Interviewer: What chemical problem does this site on the Eubacteriales mobilization protein pose?

Designer: It is a mostly helical surface where leucines, methionines and aromatic rings lie beside arginines. A binder has to cover the greasy parts while accommodating the charges. All structures and binding effects discussed here are computed rather than measured.

Interviewer: The target sequence is: MRKRNCRVEVCFTKDELSLLSKKAKKAGMSIGGFVRHSVADKEIKEAPPADIPLLLRAMRQAGYNLDQTLKRFNTTNVPDMPQFRKDLEGIRAATKMVSDAYTSDYQ

The starting design, a 72-residue minibinder, is: NRRVRRLLRIIADHPDEIESLLDRLDASGGSDTASLARLYEVGVALYDALQDLMPAVIQAAREEAEEGAANN

Each trial builds on the baseline, the best design so far. Does the variant with G43D and V57L bind less or more avidly than the start?

Designer: Far less avidly, by prediction. In the binder's second helix, Gly43 grazes the target's Leu66 and Leu70, while Val57 sits against the target's Ile52, Met59 and Tyr102. The variant has no reliable placement. Putting a carboxylate beside leucines may be costly, or the larger residue at 57 may crowd its neighbours, but the swaps cannot be judged separately.

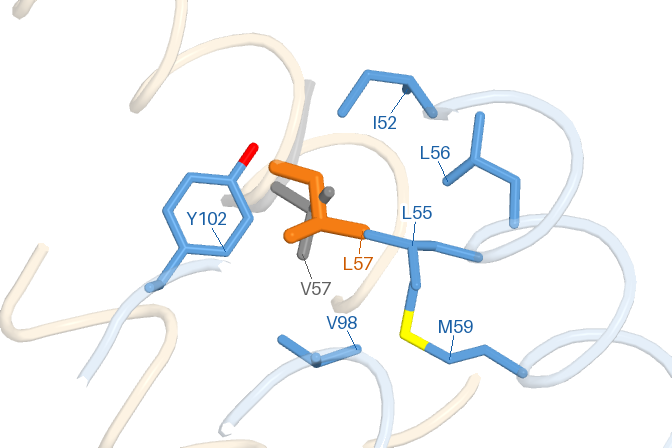
V57L is laid onto the earlier pose near target Ile52, Met59 and Tyr102, with the old side chain gray, the new one orange and target residues blue. These views use one predicted model apiece and draw its polar contacts as dashes; the discussion ignores those that don't recur across predictions.

Interviewer: How would you describe the impact of A70R on binding?

Designer: Negligible, the prediction suggests. Binder position 70, at the end of the second helix, makes no lasting target contact as either alanine or arginine. The swap is not kept.

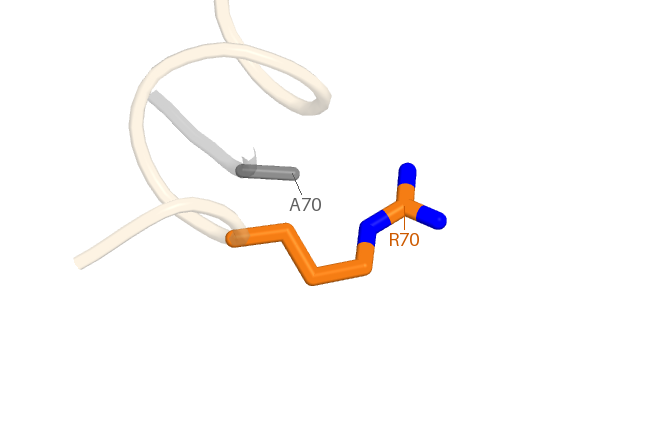
A70R is shown with no target residue close enough to draw.

Interviewer: Would you expect L22K to help this binder engage the target?

Designer: No, it is predicted to hinder engagement severely. Leu22, in the binder's first helix, nestles against the target's Met81, Phe84 and Arg85. With lysine, no convincing complex emerges. Its positive charge probably suits neither the greasy patch nor the nearby arginine.

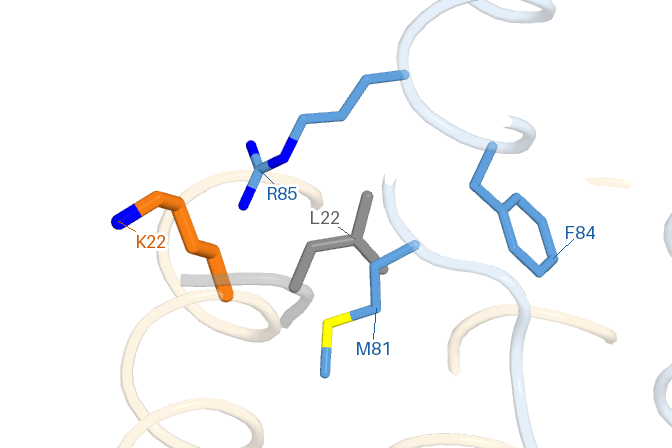
L22K is laid onto the earlier pose beside target Met81, Phe84 and Arg85.

Interviewer: Does S35A confer improved recognition of the target?

Designer: No, predicted recognition is essentially unaffected. The swap removes a hydroxyl from the binder's second helix, at a position where neither residue steadily meets the target. Serine stays.

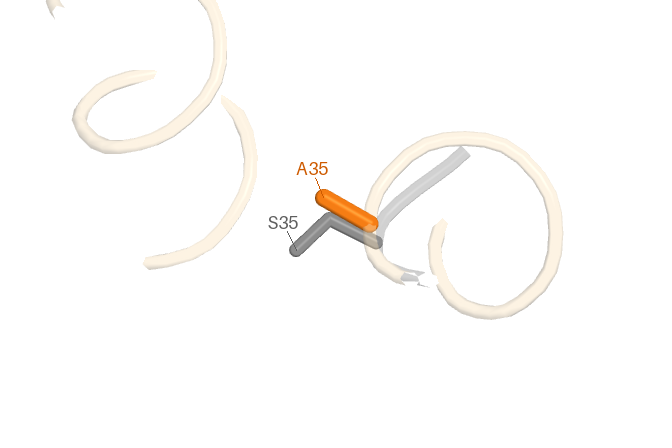
S35A is shown with no target residue within drawing range.

Interviewer: With L46N and Y47I, does the binder become less sticky toward the target?

Designer: Yes, less sticky in the prediction. The binder's Leu46 lies against the target's Leu66 and Ile91, and asparagine keeps only Leu66. Next door, the binder's Tyr47 covers the target's Gly63 and Asp67, whereas isoleucine meets Leu66, Asp67 and Leu70. A polar amide among hydrocarbon side chains is a plausible cause, though both swaps act together and contacts also shift elsewhere.

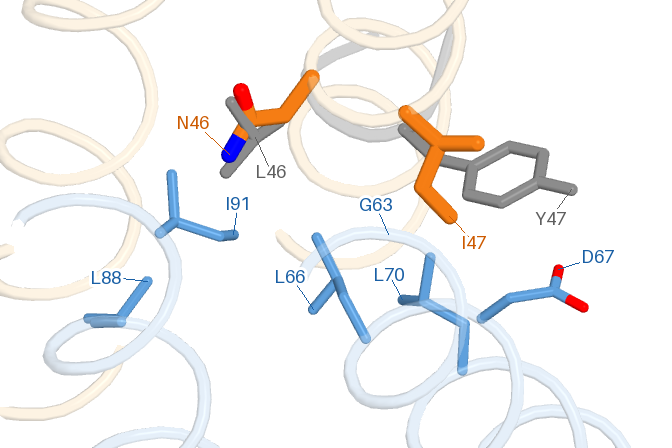
Y47I and L46N are shown with target Gly63, Leu66, Asp67, Leu70 and Ile91.

Interviewer: Quick question: do L22E and M54Y make it bind better?

Designer: No, it is predicted to bind worse. Glutamate at binder position 22 forms a salt bridge with the target's Arg85 and keeps Met81, but loses Phe84. The binder's Met54 rests on the target's Leu56, Met59 and Arg60; tyrosine retains Leu56 and Met59 and hydrogen-bonds to Arg60. The new polar interactions apparently fail to repay what is lost, which includes the bridge from binder Asp16 to target Arg92.

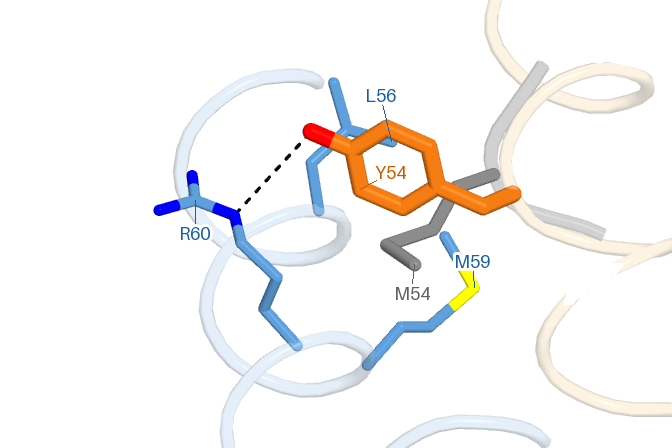
M54Y is shown with target Leu56, Met59 and Arg60.

Interviewer: Does the L22Q variant bind less or more avidly than the baseline?

Designer: Less avidly, as modelled. Glutamine touches the target's Met81 and hydrogen-bonds to Arg85, but again Phe84 is lost. The binder's Asp23 also loses its salt bridge to target Arg85, and binder Leu25 leaves target Met81. Since even an uncharged polar replacement hurts, I infer that position 22 needs hydrophobic packing.

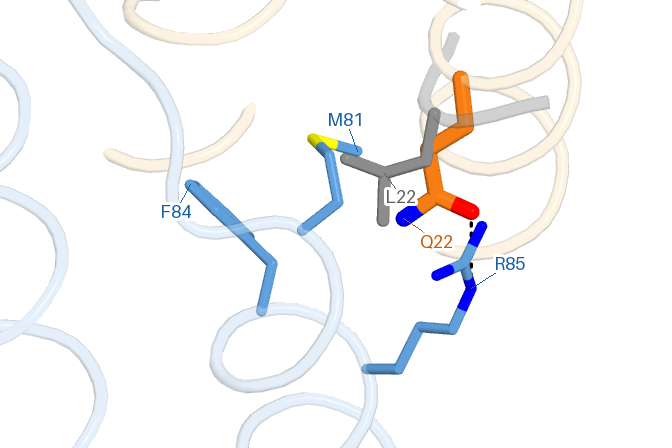
L22Q is shown with target Met81, Phe84 and Arg85.

Interviewer: What impact does Y47L have on binding?

Designer: Most likely a negligible one, going by the prediction. Leucine preserves the tyrosine's contacts with the target's Gly63 and Asp67 and adds Leu66 and Leu70, without enough benefit to be kept. The ring seems dispensable, which points toward Asn46 as the binder's earlier problem, although that trial has isoleucine at 47.

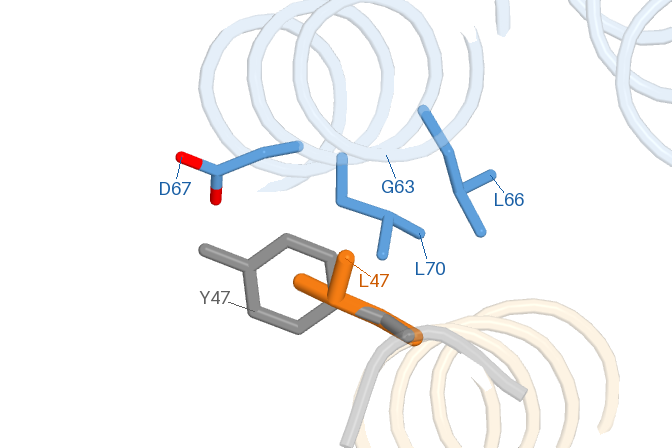
Y47L is shown with target Gly63, Leu66, Asp67 and Leu70.

Interviewer: Should N1F with D23Q help the binder engage?

Designer: No, the pair is expected to hinder it. At the binder's N-terminus, phenylalanine settles against the target's Tyr102, which asparagine only brushes. But replacing the binder's Asp23 with neutral glutamine removes a salt bridge to the target's Arg85. The binder's Glu19 picks up that arginine while leaving target Leu88. The lost charge may outweigh the aromatic contact, but neither swap is tested alone.

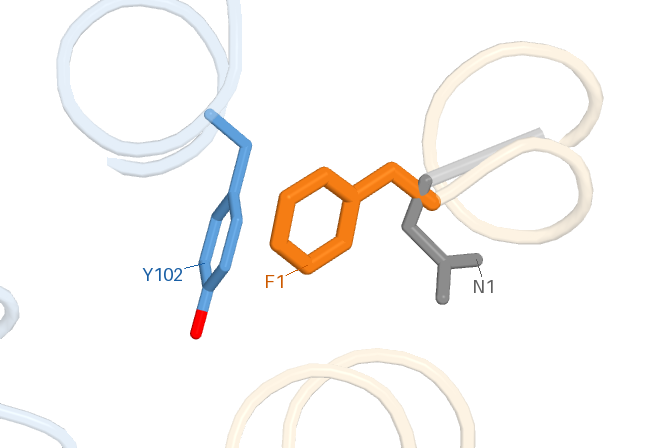
N1F is shown with target Tyr102.

Interviewer: Do I18W and L46V improve recognition?

Designer: No, predicted recognition worsens sharply, and the binder finds no dependable position. In the baseline, its Ile18 contacts the target's Leu88, and its Leu46 spans the target's Leu66 and Ile91. Both replacements are hydrophobic, so shape is the likelier trouble: tryptophan may be too bulky, valine too short, or both.

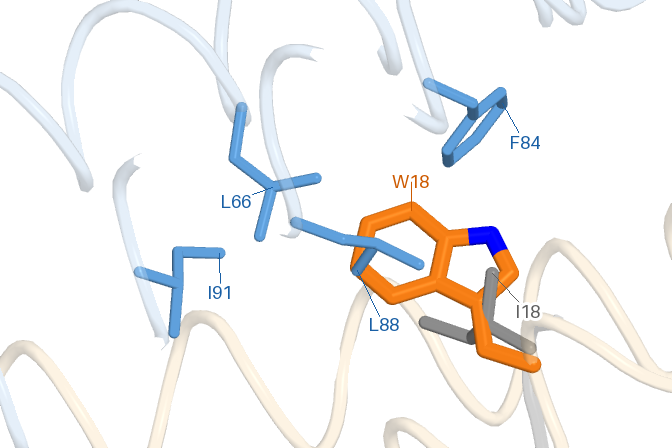
I18W is laid onto the earlier pose near target Leu66, Phe84, Leu88 and Ile91.

Interviewer: With L46F alone, does the binder become less sticky?

Designer: Yes, far less sticky, as computed. There is no trustworthy complex to inspect, but a rigid ring may not fit where leucine meets the target's Leu66 and Ile91. Together with the asparagine and valine variants, this suggests that binder position 46 needs leucine's shape as well as its greasiness.

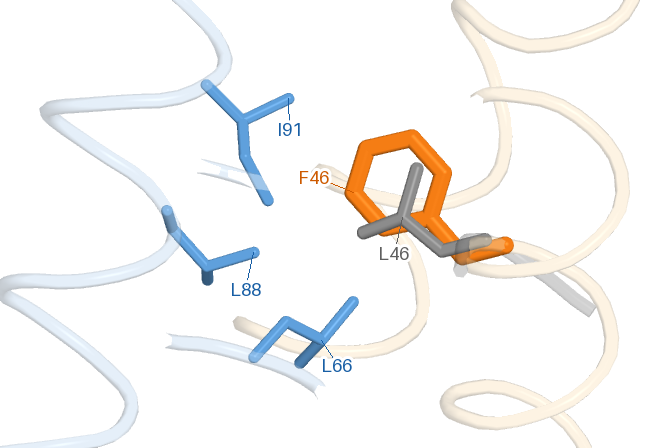
L46F is shown with target Leu66, Leu88 and Ile91.

Interviewer: Do D16M and E64N make it bind better?

Designer: No, predicted binding stays about the same. Methionine gives up the salt bridge between binder Asp16 and target Arg92 and finds no stable contact instead. Binder position 64 only skims the target's Tyr102, as glutamate or asparagine. That bridge appears expendable here, and the baseline is unchanged.

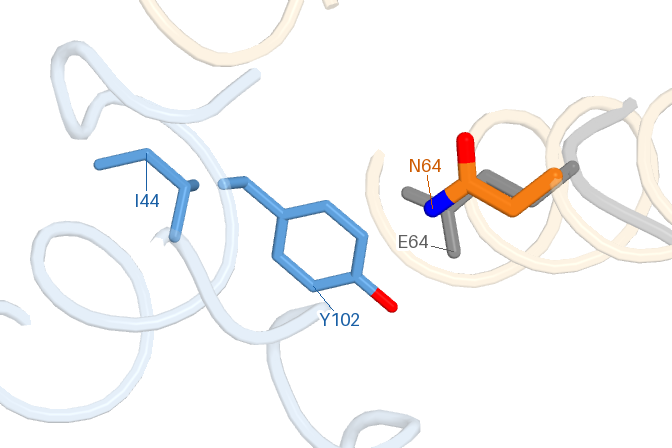
E64N is shown with target Ile44 and Tyr102.

Interviewer: Is binding less or more avid with I18V and G43A?

Designer: About equally avid, by prediction. Valine at binder position 18 still reaches the target's Leu88. Alanine at 43 brings a methyl group against the target's Leu70 and Phe84, so there seems to be room for a small nonpolar side chain, at least alongside the smaller residue at 18. Neither swap is carried forward.

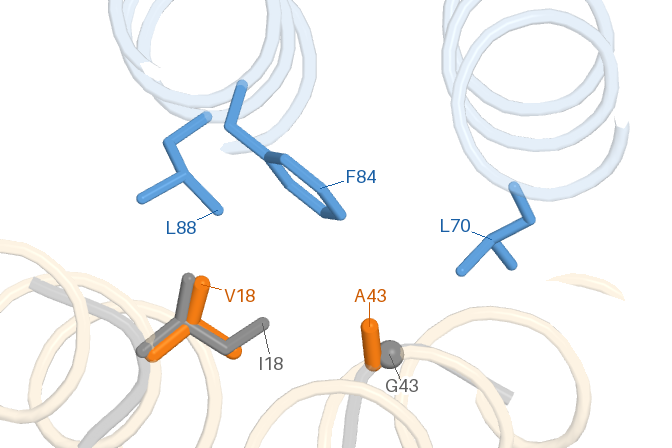
G43A and I18V are shown with target Leu70, Phe84 and Leu88.

Interviewer: How would you describe the impact of L8V with L50F?

Designer: Negligible, in the prediction. The binder's Leu8 lies across the target's Thr95, Val98 and Ser99, and valine reaches only Thr95. The binder's Leu50 meets the target's Ile91, while phenylalanine extends to Met59, Ala62, Gly63 and Ala94 as well. A loss and a gain may cancel, or both may matter little. The starting design remains the baseline.

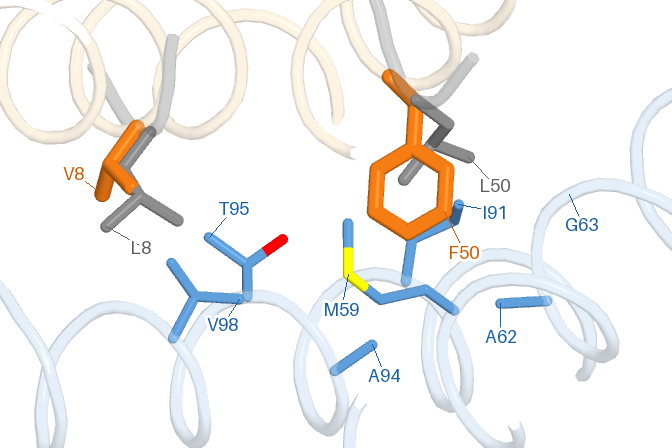
L50F and L8V are shown with target Met59, Ala62, Ile91, Thr95 and Val98.

Interviewer: Would you expect N1S and D26E to help engagement?

Designer: Yes, they are predicted to help greatly, and this becomes the baseline. Serine at binder position 1 drops asparagine's faint contact with the target's Tyr102. Glutamate at 26, in the first helix, lies against the target's Met81 and bridges to Arg85, just as aspartate does. The contacts therefore don't explain the gain. Glutamate's extra methylene might allow a more comfortable bridge, but neither swap can take the credit alone.

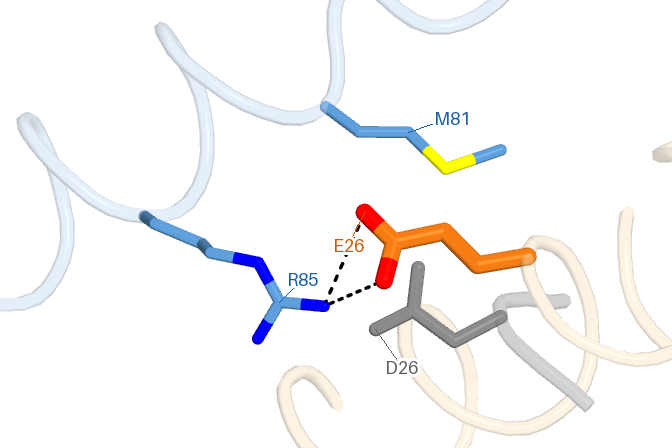
D26E is shown with target Met81 and Arg85.

Interviewer: Do L8K and L22A confer improved recognition over that baseline?

Designer: No, modelled recognition is far worse, with no credible bound arrangement. Lysine brings a charge to where the binder's Leu8 covers the target's Thr95, Val98 and Ser99. Alanine removes most of the side chain that meets the target's Met81, Phe84 and Arg85. The result fits the earlier sensitivity of binder position 22, though the lysine may contribute.

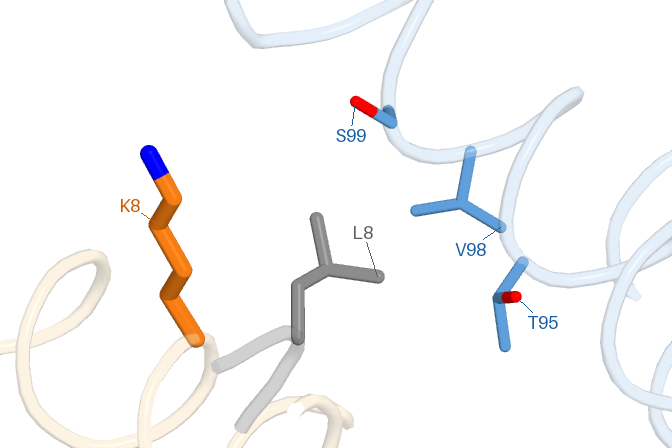
L8K is laid onto the earlier pose beside target Thr95, Val98 and Ser99.

Interviewer: With V44I and N72W, does the binder become less sticky?

Designer: No, it is predicted to be about equally sticky. Binder position 44 hardly reaches the target's Leu70 even with the added carbon. At the binder's C-terminus, Asn72 grazes the target's Glu9, and tryptophan finds no steady partner. Neither is kept.

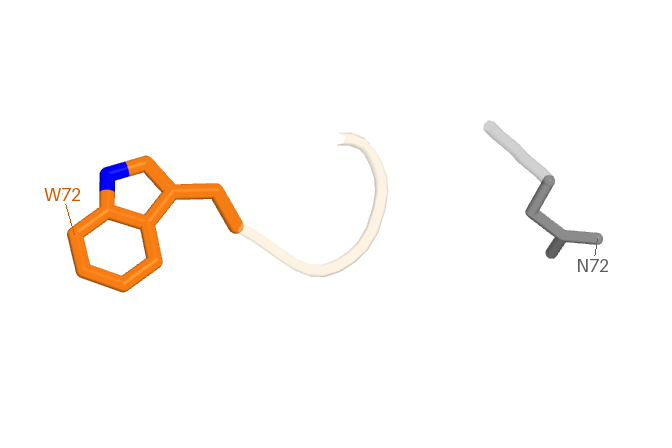
N72W is shown with the old binder laid onto the new pose and no target residue near enough to draw.

Interviewer: Briefly, does Y40F make it bind better?

Designer: No, computed binding stays about level. Either ring at this position in the binder's second helix rests against the target's Leu70, Phe73 and Asn74, so the hydroxyl seems to add little. Tyrosine stays.

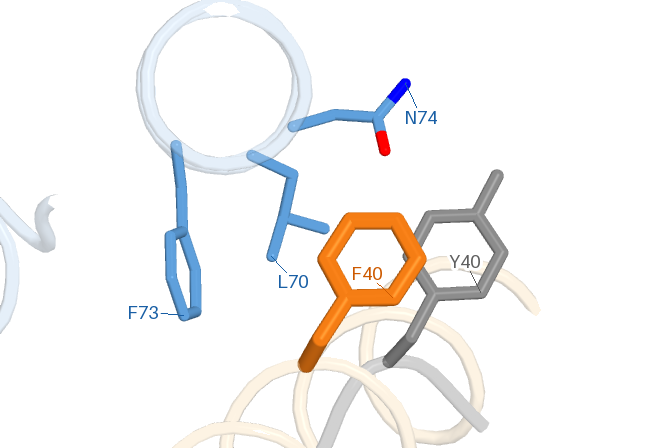
Y40F is shown with target Leu70, Phe73 and Asn74.

Interviewer: Does the P15V variant bind less or more avidly than the baseline?

Designer: More avidly, the prediction says, and the swap is kept. In the baseline, the binder's Pro15 only brushes the target's Leu88 and Arg92. Valine packs against both, although binder Val4 loses contact with target Tyr102. The branched side chain probably covers the leucine and the arginine's hydrocarbon stem better. Replacing proline also restores a backbone NH, which may steady the first helix.

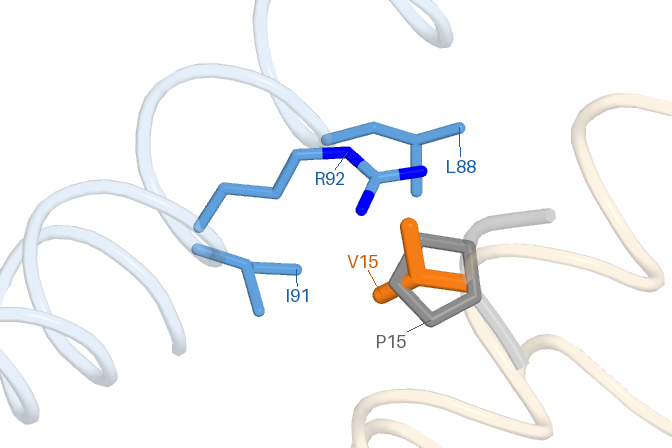
P15V is shown with target Leu88, Ile91 and Arg92.

Interviewer: Which design is best overall?

Designer: The one carrying N1S, P15V and D26E. It is predicted to bind far better than the start, with a confidently modelled interface.

Its sequence is: SRRVRRLLRIIADHVDEIESLLDRLEASGGSDTASLARLYEVGVALYDALQDLMPAVIQAAREEAEEGAANN

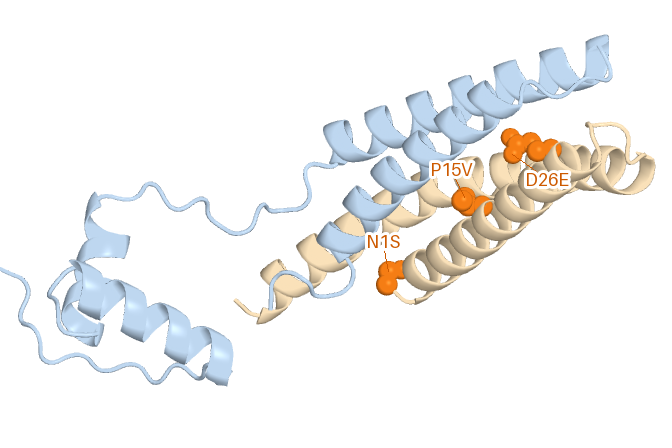
The whole final complex is shown with the target pale blue, the binder pale orange and the side chains that differ from the start as orange spheres.

Interviewer: So what does this target want from a binder?

Designer: The predictions favor well-fitted hydrophobic side chains bordered by acids. The clearest cases are binder Leu22, against the target's Met81, Phe84 and Arg85, and binder Leu46, against the target's Leu66 and Ile91. They also favor valine at binder position 15, against the target's Leu88 and Arg92. Facing the target's Arg85, they favor binder Asp23 and Glu26, though that evidence comes from paired swaps, and Glu26 arrives together with Ser1.

Binder position 40 accepts either tyrosine or phenylalanine, and 47 accepts leucine, while swaps at 35, 70 and 72 show no predicted benefit. Avoid polar or charged residues at 22, even when they offer a hydrogen bond or salt bridge, and avoid phenylalanine at 46. With less certainty, avoid shrinking either leucine, making 46 polar, adding bulk at 18, or placing a charge at 8 or 43.